# Editing a nanobody against a DUF1659 domain-containing protein

A site where helix meets strand asks a binder to do two kinds of chemistry at once: cover nonpolar side chains, and find hydrogen-bond partners for the polar groups that it shields from water. Such a site, on a DUF1659 domain-containing protein from Paenibacillus, was the target here, and the binder was a nanobody (VHH). All structures and binding outcomes below were computed predictions, not measurements.

Target sequence: MKTIYENYRGFKIHKDDSTYKAIQADQIMFAQSPLSEVLDSIDHYIDVTESTNTAHLTSTLPQN

Starting nanobody: EVQLLESGGGEVQPGGSLRLSCAASGFTSIALLMSWYRQAPGKQREWVSTIFSNGYIFYAESVKGRFTISRDNAKNTLYLQMSSLRAEDTAVYYCATLTRDLYSSGGDLQNYWGQGTLVTVKP

Structure prediction before any mutation:
């Protein structure tokens, strides 16, 4: 197991054999190959979680 | 509150197929992402697949080409179609979702987890 990034947009990335694991808060969040796929997964995670705010989320959701 | 309930687990022969379901209720908002995880006895929980609210889908290398995640928005249900099952796929499968809390200052992210459904691939 080798560390590839200590911090890529808040994720630590380790290589284990041929698989890259993206870790956030000691949880393996993504485990893919090649490295570019893991980076894509992280980028989408960031896009979805940072691009959404309370007002935007509220305006797109059904009310109970 | 968000509630998640998995179903569809069971025993299957190697090479077999199963479809897992995750029924979601209590949403006042659309989930930002929904995921499947699995945990075999004595092992760490392992990520399986994620479907994002923007429609993108990602799979763990260990299941790529064998598992298909999908979502039925009308039923608020997440699915995992599993095929070509192997002994190493034996695990409790959990559904999880990440949502944004409408009432928290700054719109805190909230994780919700189901209770899990057992999949056993017999030798």
């Amino acid at each position: 197991m080798k560390t590839i990034y200590e911090n890529y947009r808040g994720f630590k990335i380790h290589k284990d054999d041929s698989t890259y694991k993206a870790i956030q808060a000691d949880q393996i969040m993504f485990a893919q190959s090649p490295l570019s796929e893991v980076l894509d997964s992280i980028d989408h995670y960031i896009d979805v979680t940072e691009s959404t705010n309370t007002a935007h989320l509220t305006s797109t959701l059904p009310q109970n | 509150e968000v509630q998640l309930l998995e179903s569809g687990g069971g025993e299957v022969q190697p090479g077999g197929s199963l479809r897992l379901s995750c029924a979601a209720s209590g949403f006042t908002s659309i989930a930002l992402l929904m995921s499947w995880y699995r945990q075999a006895p004595g092992k760490q929980r392992e990520w399986v697949s994620t479907i994002f609210s923007n429609g993108y889908i990602f799979y763990a290398e260990s299941v790529k080409g064998r598992f298909t995640i999908s979502r039925d928005n009308a039923k608020n249900t997440l699915y995992l179609q599993m095929s070509s099952l192997r002994a190493e796929d034996t695990a409790v499968y959990y559904c999880a979702t990440l949502t944004r809390d409408l009432y928290s200052s700054g719109g805190d992210l909230q994780n919700y987890w189901g209770q899990g459904t057992l999949v056993t691939v017999k030798p």

Residues are numbered sequentially along each chain, not by an antibody scheme. In the starting model, the binder's three variable loops (CDR1, CDR2 and CDR3) lay against the target's helical surface, while its framework residue W47 covered the target strand from M29 to Q32. Each step edited the best design so far, called the working design, and was judged against it.

Step 1. N54->D changed a CDR2 asparagine that only grazed target H44 and V48. The prediction was a probable improvement, and the edit entered the working design. D54 formed a hydrogen bond to target H44, plausibly because a carboxylate is a stronger acceptor than an amide. Elsewhere, binder R100 reached target T54, while binder F52, F58 and L109 each lost some packing.

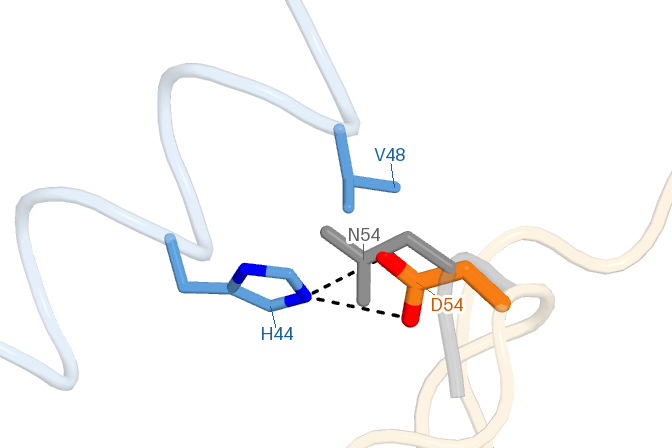
N54->D beside target H44 and V48, with the old side chain in gray, the new one in orange and target residues in blue. The close-ups each come from a single predicted structure, whose polar contacts are dashed; the text counts only contacts that most of the models share.

Step 2. F58->V + G106->L replaced a CDR2 ring lying against target S41 and H44, and a CDR3 glycine with no steady contact. After these edits, the binder was predicted to bind tighter, and both were kept. The pose shifted, bringing V58 and binder F52 against target F30, while L106 found no lasting partner. A smaller side chain at 58 may have let this hydrophobic cluster close up, although neither edit was tested alone.

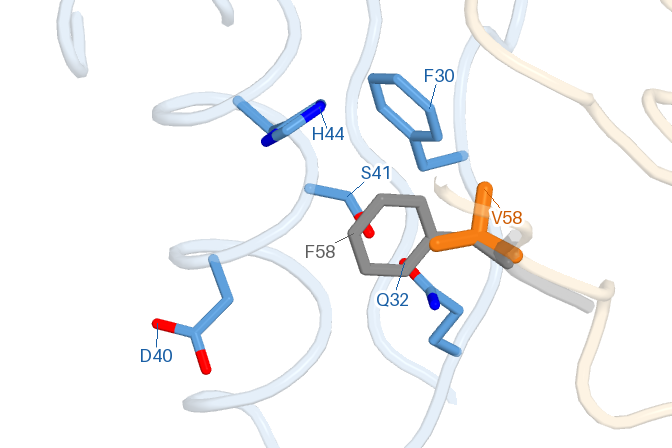
F58->V among target F30, Q32, D40, S41 and H44.

Step 3. A31->I + D108->T altered residues in CDR1 and CDR3, neither in steady contact with the target. For predicted binding, the pair was neutral, and the working design stayed as it was. The new side chains did not engage the target either, which probably explains why adding bulk and removing a charge mattered so little.

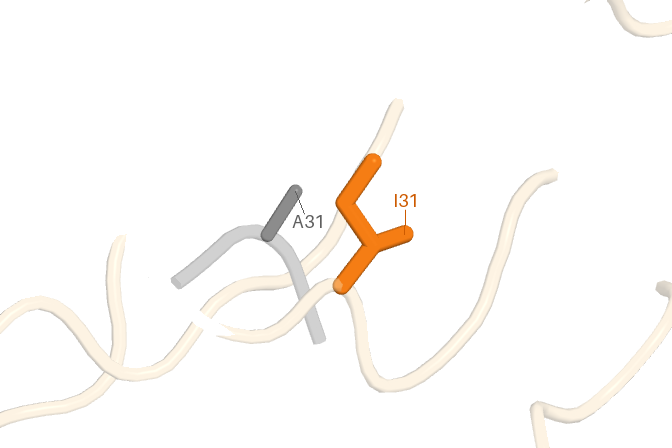
A31->I, with no target residue near enough to draw.

Step 4. S105->P + D108->T changed two CDR3 residues that had no regular partner on the target. The model called it a probable wash, and neither edit was kept. P105 and T108 also stayed clear of the interface. Proline restricts a loop's backbone, but any stiffening here brought no evident benefit.

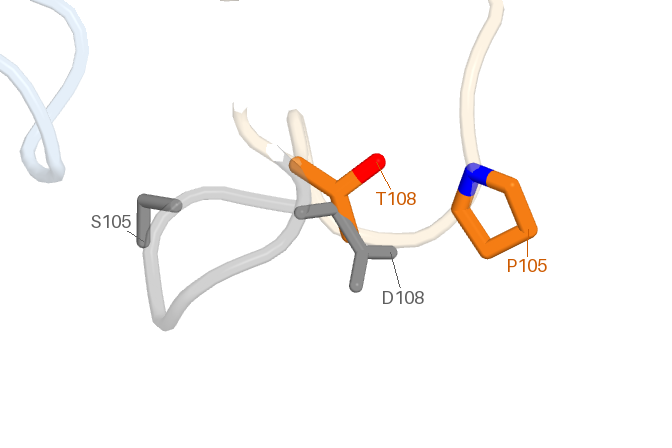
S105->P + D108->T, with the old binder laid onto the new pose and no target residue close enough to show.

Step 5. L32->I + L98->I exchanged two leucines for their isomer. L32, in CDR1, had rested on target V48, T49 and T52, and L98, in CDR3, on target Y45. Afterward the binder was expected to bind tighter, and both edits were carried forward. I32 held target T49 and T52, while I98 met target M29. Binder I30 gained packing against target T52, and framework Y37 hydrogen-bonded to target Q27 and the backbone of I28. In exchange, binder R45 lost its bond to target Q27, and binder E61 let go of target A31 and S33. Isoleucine branches nearer the backbone, so the pair probably worked through shape.

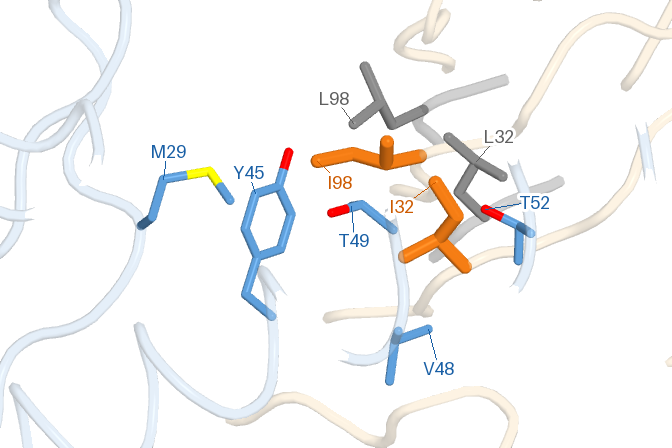
L32->I + L98->I with target M29, Y45, V48, T49 and T52.

Step 6. R100->S + S104->H edited CDR3. R100 had hydrogen-bonded to target T52 and the backbone of T49 while lying along T52, N53 and H56; binder S104 had made a backbone hydrogen bond to target H56. The computed effect on binding was neutral, and the edits were set aside. S100 bonded to target N53, H104 had no steady contact, and binder G107 lost its bond to target H56. Perhaps these polar contacts were worth little because water could replace them.

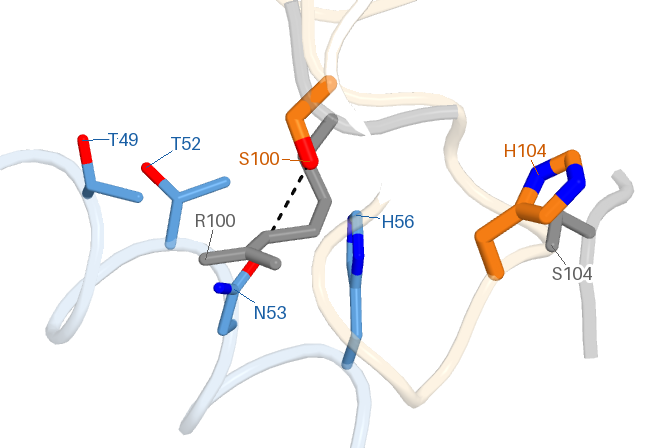
R100->S + S104->H near target T49, T52, N53 and H56.

Step 7. V58->F + L106->G restored two starting residues, where V58 had touched target F30 and L106 had brushed target H56. The prediction was a probable impairment, and a large one, so the working design stood. F58 returned to target S41 and H44, G106 skimmed target N53, and the pose shifted. Binder E61 regained target A31 and S33, but binder I30, I98 and S104 lost target T52, M29 and H56, respectively. As in step 2, the ring may have forced a poorer seating, though a more flexible CDR3 could have contributed.

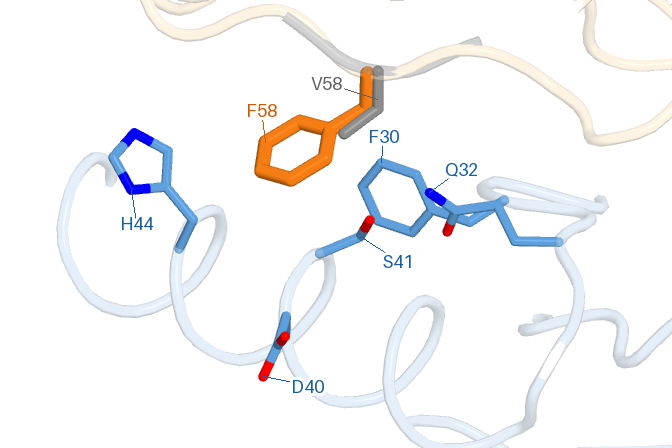
V58->F among target F30, Q32, D40, S41 and H44.

Step 8. S105->P, now alone, replaced a serine at the very edge of contact with target H56. After this edit, the binder was predicted to bind as before, and the serine stayed. P105 was just as marginal, and binder G107 lost its backbone hydrogen bond to target H56, suggesting again that this bond was dispensable.

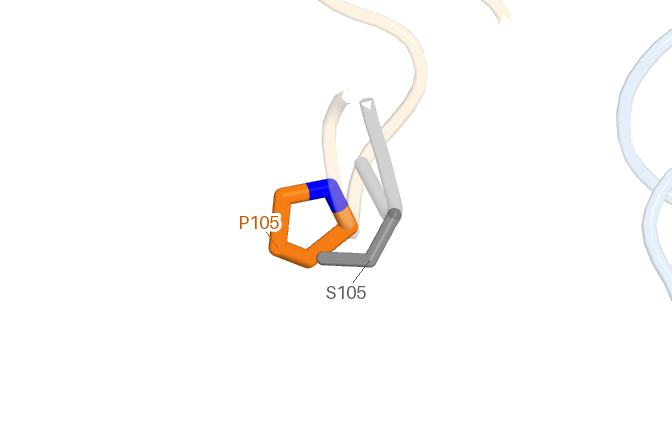
S105->P, with no target residue within drawing distance.

Step 9. L33->W + R100->S changed the CDR1 leucine resting on target Y45 and the arginine spanning target T49, T52, N53 and H56. For modelled binding, the pair was strongly detrimental and was discarded. W33 touched target M29 and Y45, but S100 hardly reached target N53. Binder I30 and I32 lost packing on the helix, and binder S104 lost its bond to target H56. Since R100->S had been tolerated in step 6, the bulky tryptophan was the likelier cause, though it was never tested alone.

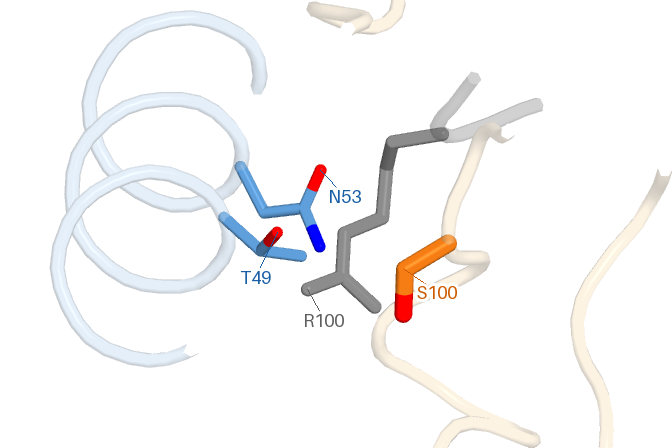
R100->S near target T49 and N53, with the old binder laid onto the new pose.

Step 10. I32->V trimmed one carbon from a side chain that sat against target T49 and T52. The computed result was a probable wash, so I32 remained. V32 kept target T52 and traded T49 for V48. Either branched side chain seemed able to cover this patch of helix.

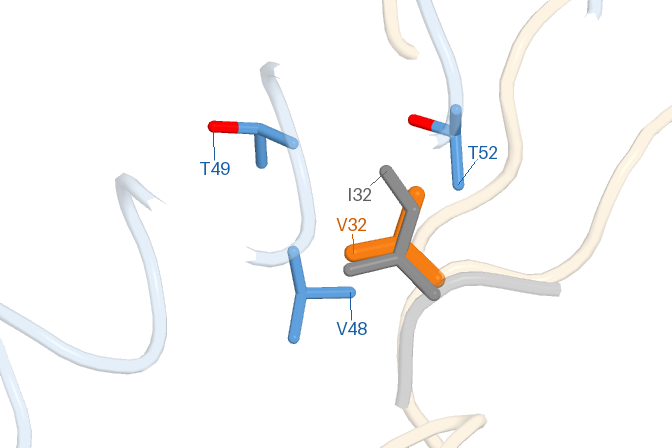
I32->V beside target V48, T49 and T52.

Step 11. F52->S + D101->L replaced the CDR2 ring nestled among target F30, H44, Y45 and V48, and a CDR3 aspartate that grazed target H56. After these edits, the binder was expected to bind far more loosely, and both were dropped. S52 scarcely reached target H44, and L101 had no steady contact. Binder I30, I32 and I98 lost packing, despite gains at binder E61 and L109. The likeliest explanation was that a small, polar serine left a largely hydrophobic space unfilled, although the second edit could have shared the blame.

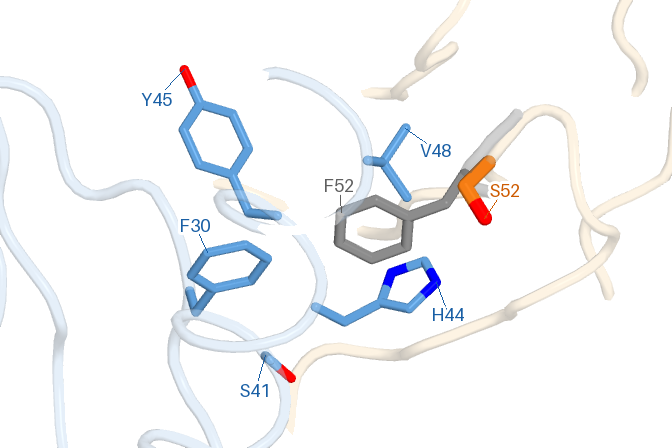
F52->S with target F30, S41, H44, Y45 and V48.

Step 12. L106->W enlarged a CDR3 residue that lightly touched target H56. For predicted binding, the edit was neutral and was not adopted. W106 only skimmed target N53 and H56. A large ring generally pays off when it is buried, and this position apparently offered little chance of that.

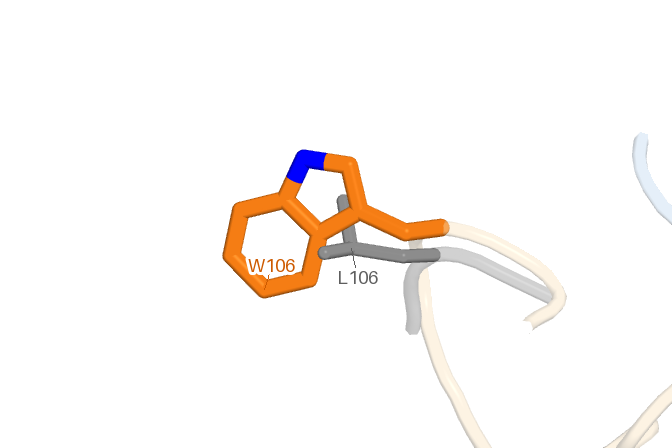
L106->W, with no target residue close enough to appear.

Step 13. V58->S + S105->P changed the valine against target F30 and the serine bordering target H56. The model indicated a probable impairment, and the working design was unchanged. S58 hydrogen-bonded to target S41, while P105 had no steady partner. Binder Y37 lost its bond to the backbone of target I28, and binder I98 left target M29. Because S105->P alone had been neutral, the loss probably came from position 58, where a hydrogen bond seemed a poor substitute for nonpolar packing.

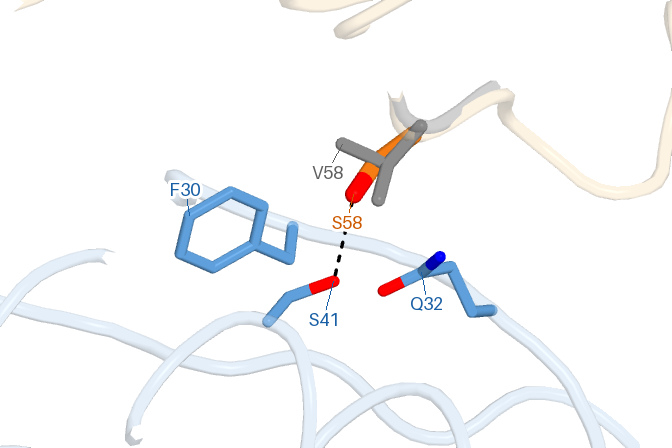
V58->S beside target F30, Q32 and S41.

Step 14. F52->G + R100->Y removed the ring that met target F30, H44, Y45 and V48, and replaced the arginine bonded to target T49 and T52. Afterward the binder was predicted to bind much more loosely, and neither edit was kept. G52 made no steady contact, and Y100 lay on target N53 and H56 without the arginine's hydrogen bonds. The pose shifted, giving binder Q44 and E61 contacts with the strands at the expense of contacts made by binder I30, I32 and Y37. Together with step 11, this pointed to the missing ring, without clearing Y100.

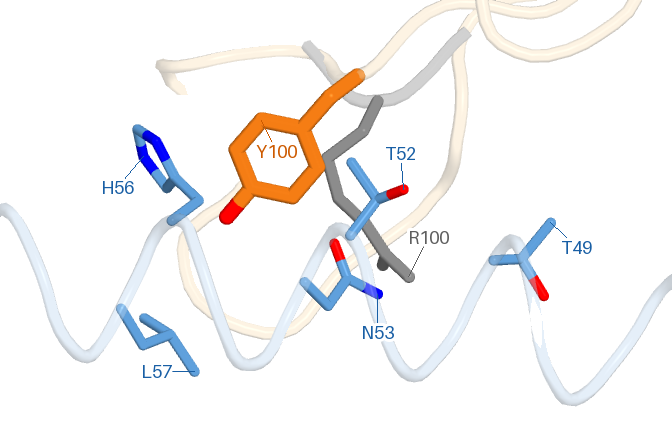
R100->Y with target T49, T52, N53, H56 and L57.

Step 15. L33->K put a charged residue in place of the leucine on target Y45. For computed binding, the edit was neutral, and leucine was retained. K33 still lay against target Y45, presumably using the hydrocarbon part of its flexible side chain. Binder I32 and I98 also reached that tyrosine, I98 leaving target M29, and binder E61 regained its backbone bond to target A31. Read beside step 9, this suggested that shape mattered more than charge at position 33.

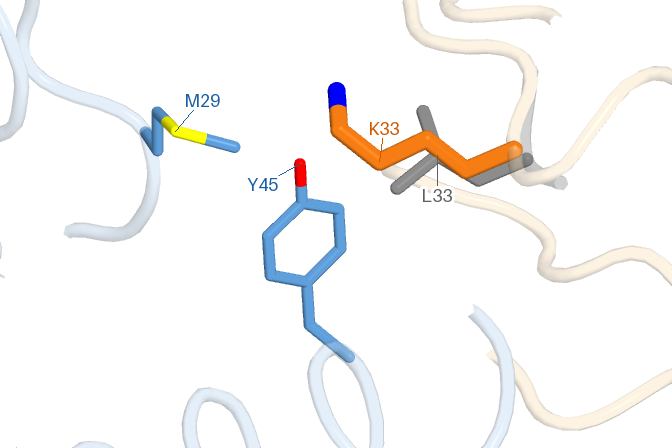
L33->K beside target M29 and Y45.

Step 16. F52->Y + Y56->H added a hydroxyl to the ring among target F30, H44, Y45 and V48, and changed the CDR2 tyrosine leaning on target H44. The prediction was a probable impairment of large size, and the pair was rejected. No reliable pose emerged, so contacts could not explain the result. A hydroxyl may have been hard to accommodate at 52, or the smaller ring at 56 may have covered target H44 poorly.

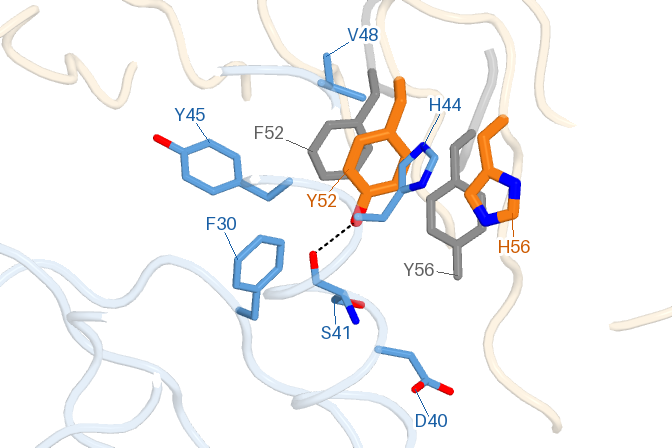
F52->Y + Y56->H with target F30, D40, S41, H44, Y45 and V48.

Step 17. F52->E + S53->F replaced the same phenylalanine with an acid and put a ring next door, where serine had just reached target V48. After these edits, the binder was expected to bind far more loosely, and the working design stood. Again the model could not place the binder with confidence. Burying a carboxylate among nonpolar groups is costly, which may explain the outcome, and the neighbouring ring evidently did not make up for it.

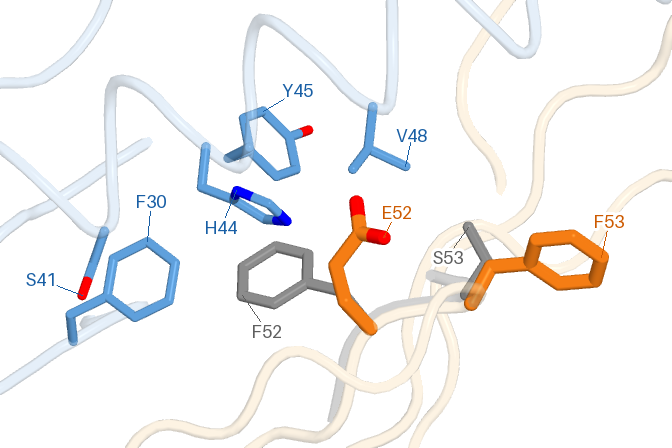
F52->E + S53->F laid onto the earlier design's pose, with target F30, S41, H44, Y45 and V48.

The best design overall was the working design left by step 5, carrying L32->I + N54->D + F58->V + L98->I + G106->L. It was predicted to bind far better than the starting nanobody, and its interface was modelled with confidence.

Final nanobody: EVQLLESGGGEVQPGGSLRLSCAASGFTSIAILMSWYRQAPGKQREWVSTIFSDGYIVYAESVKGRFTISRDNAKNTLYLQMSSLRAEDTAVYYCATITRDLYSSLGDLQNYWGQGTLVTVKP

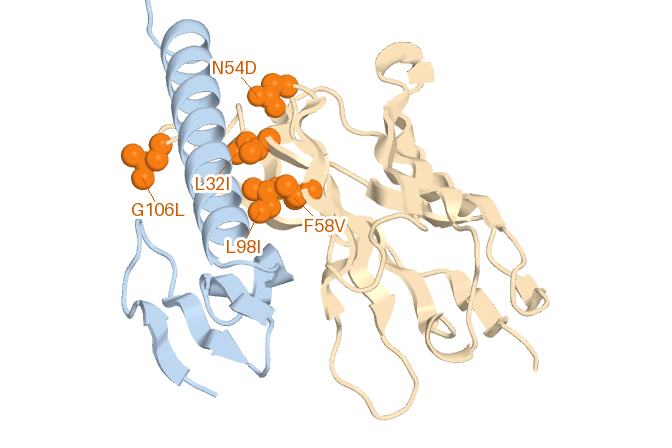
The whole final complex, with the target in pale blue, the binder in pale orange and side chains that differ from the start as orange spheres.

For this target, the predictions favored a closely fitted hydrophobic centre. Binder F52 sat among target F30, H44, Y45 and V48, and every variant replacing it fared far worse, although each carried a second edit. Binder position 58 did best with a small nonpolar side chain against target F30. An aspartate at binder 54, bonded to the same target H44 that binder Y56 covered, was the only gain traced to a single edit.

Around that centre, the predictions favored branched aliphatic residues at binder 32 and 98, and leucine or lysine at 33 against target Y45. The binder's framework also took part, with W47 and Y37 on the target's strands and K64 in a salt bridge with target E37, though none of these was edited. CDR3 positions 105, 106 and 108 tolerated several substitutions, and even the hydrogen bonds of binder R100 could be traded away in one variant. The changes to avoid, judging from paired edits, were any loss of phenylalanine at binder 52, a bulky ring at 33 or 58, and a polar side chain at 58.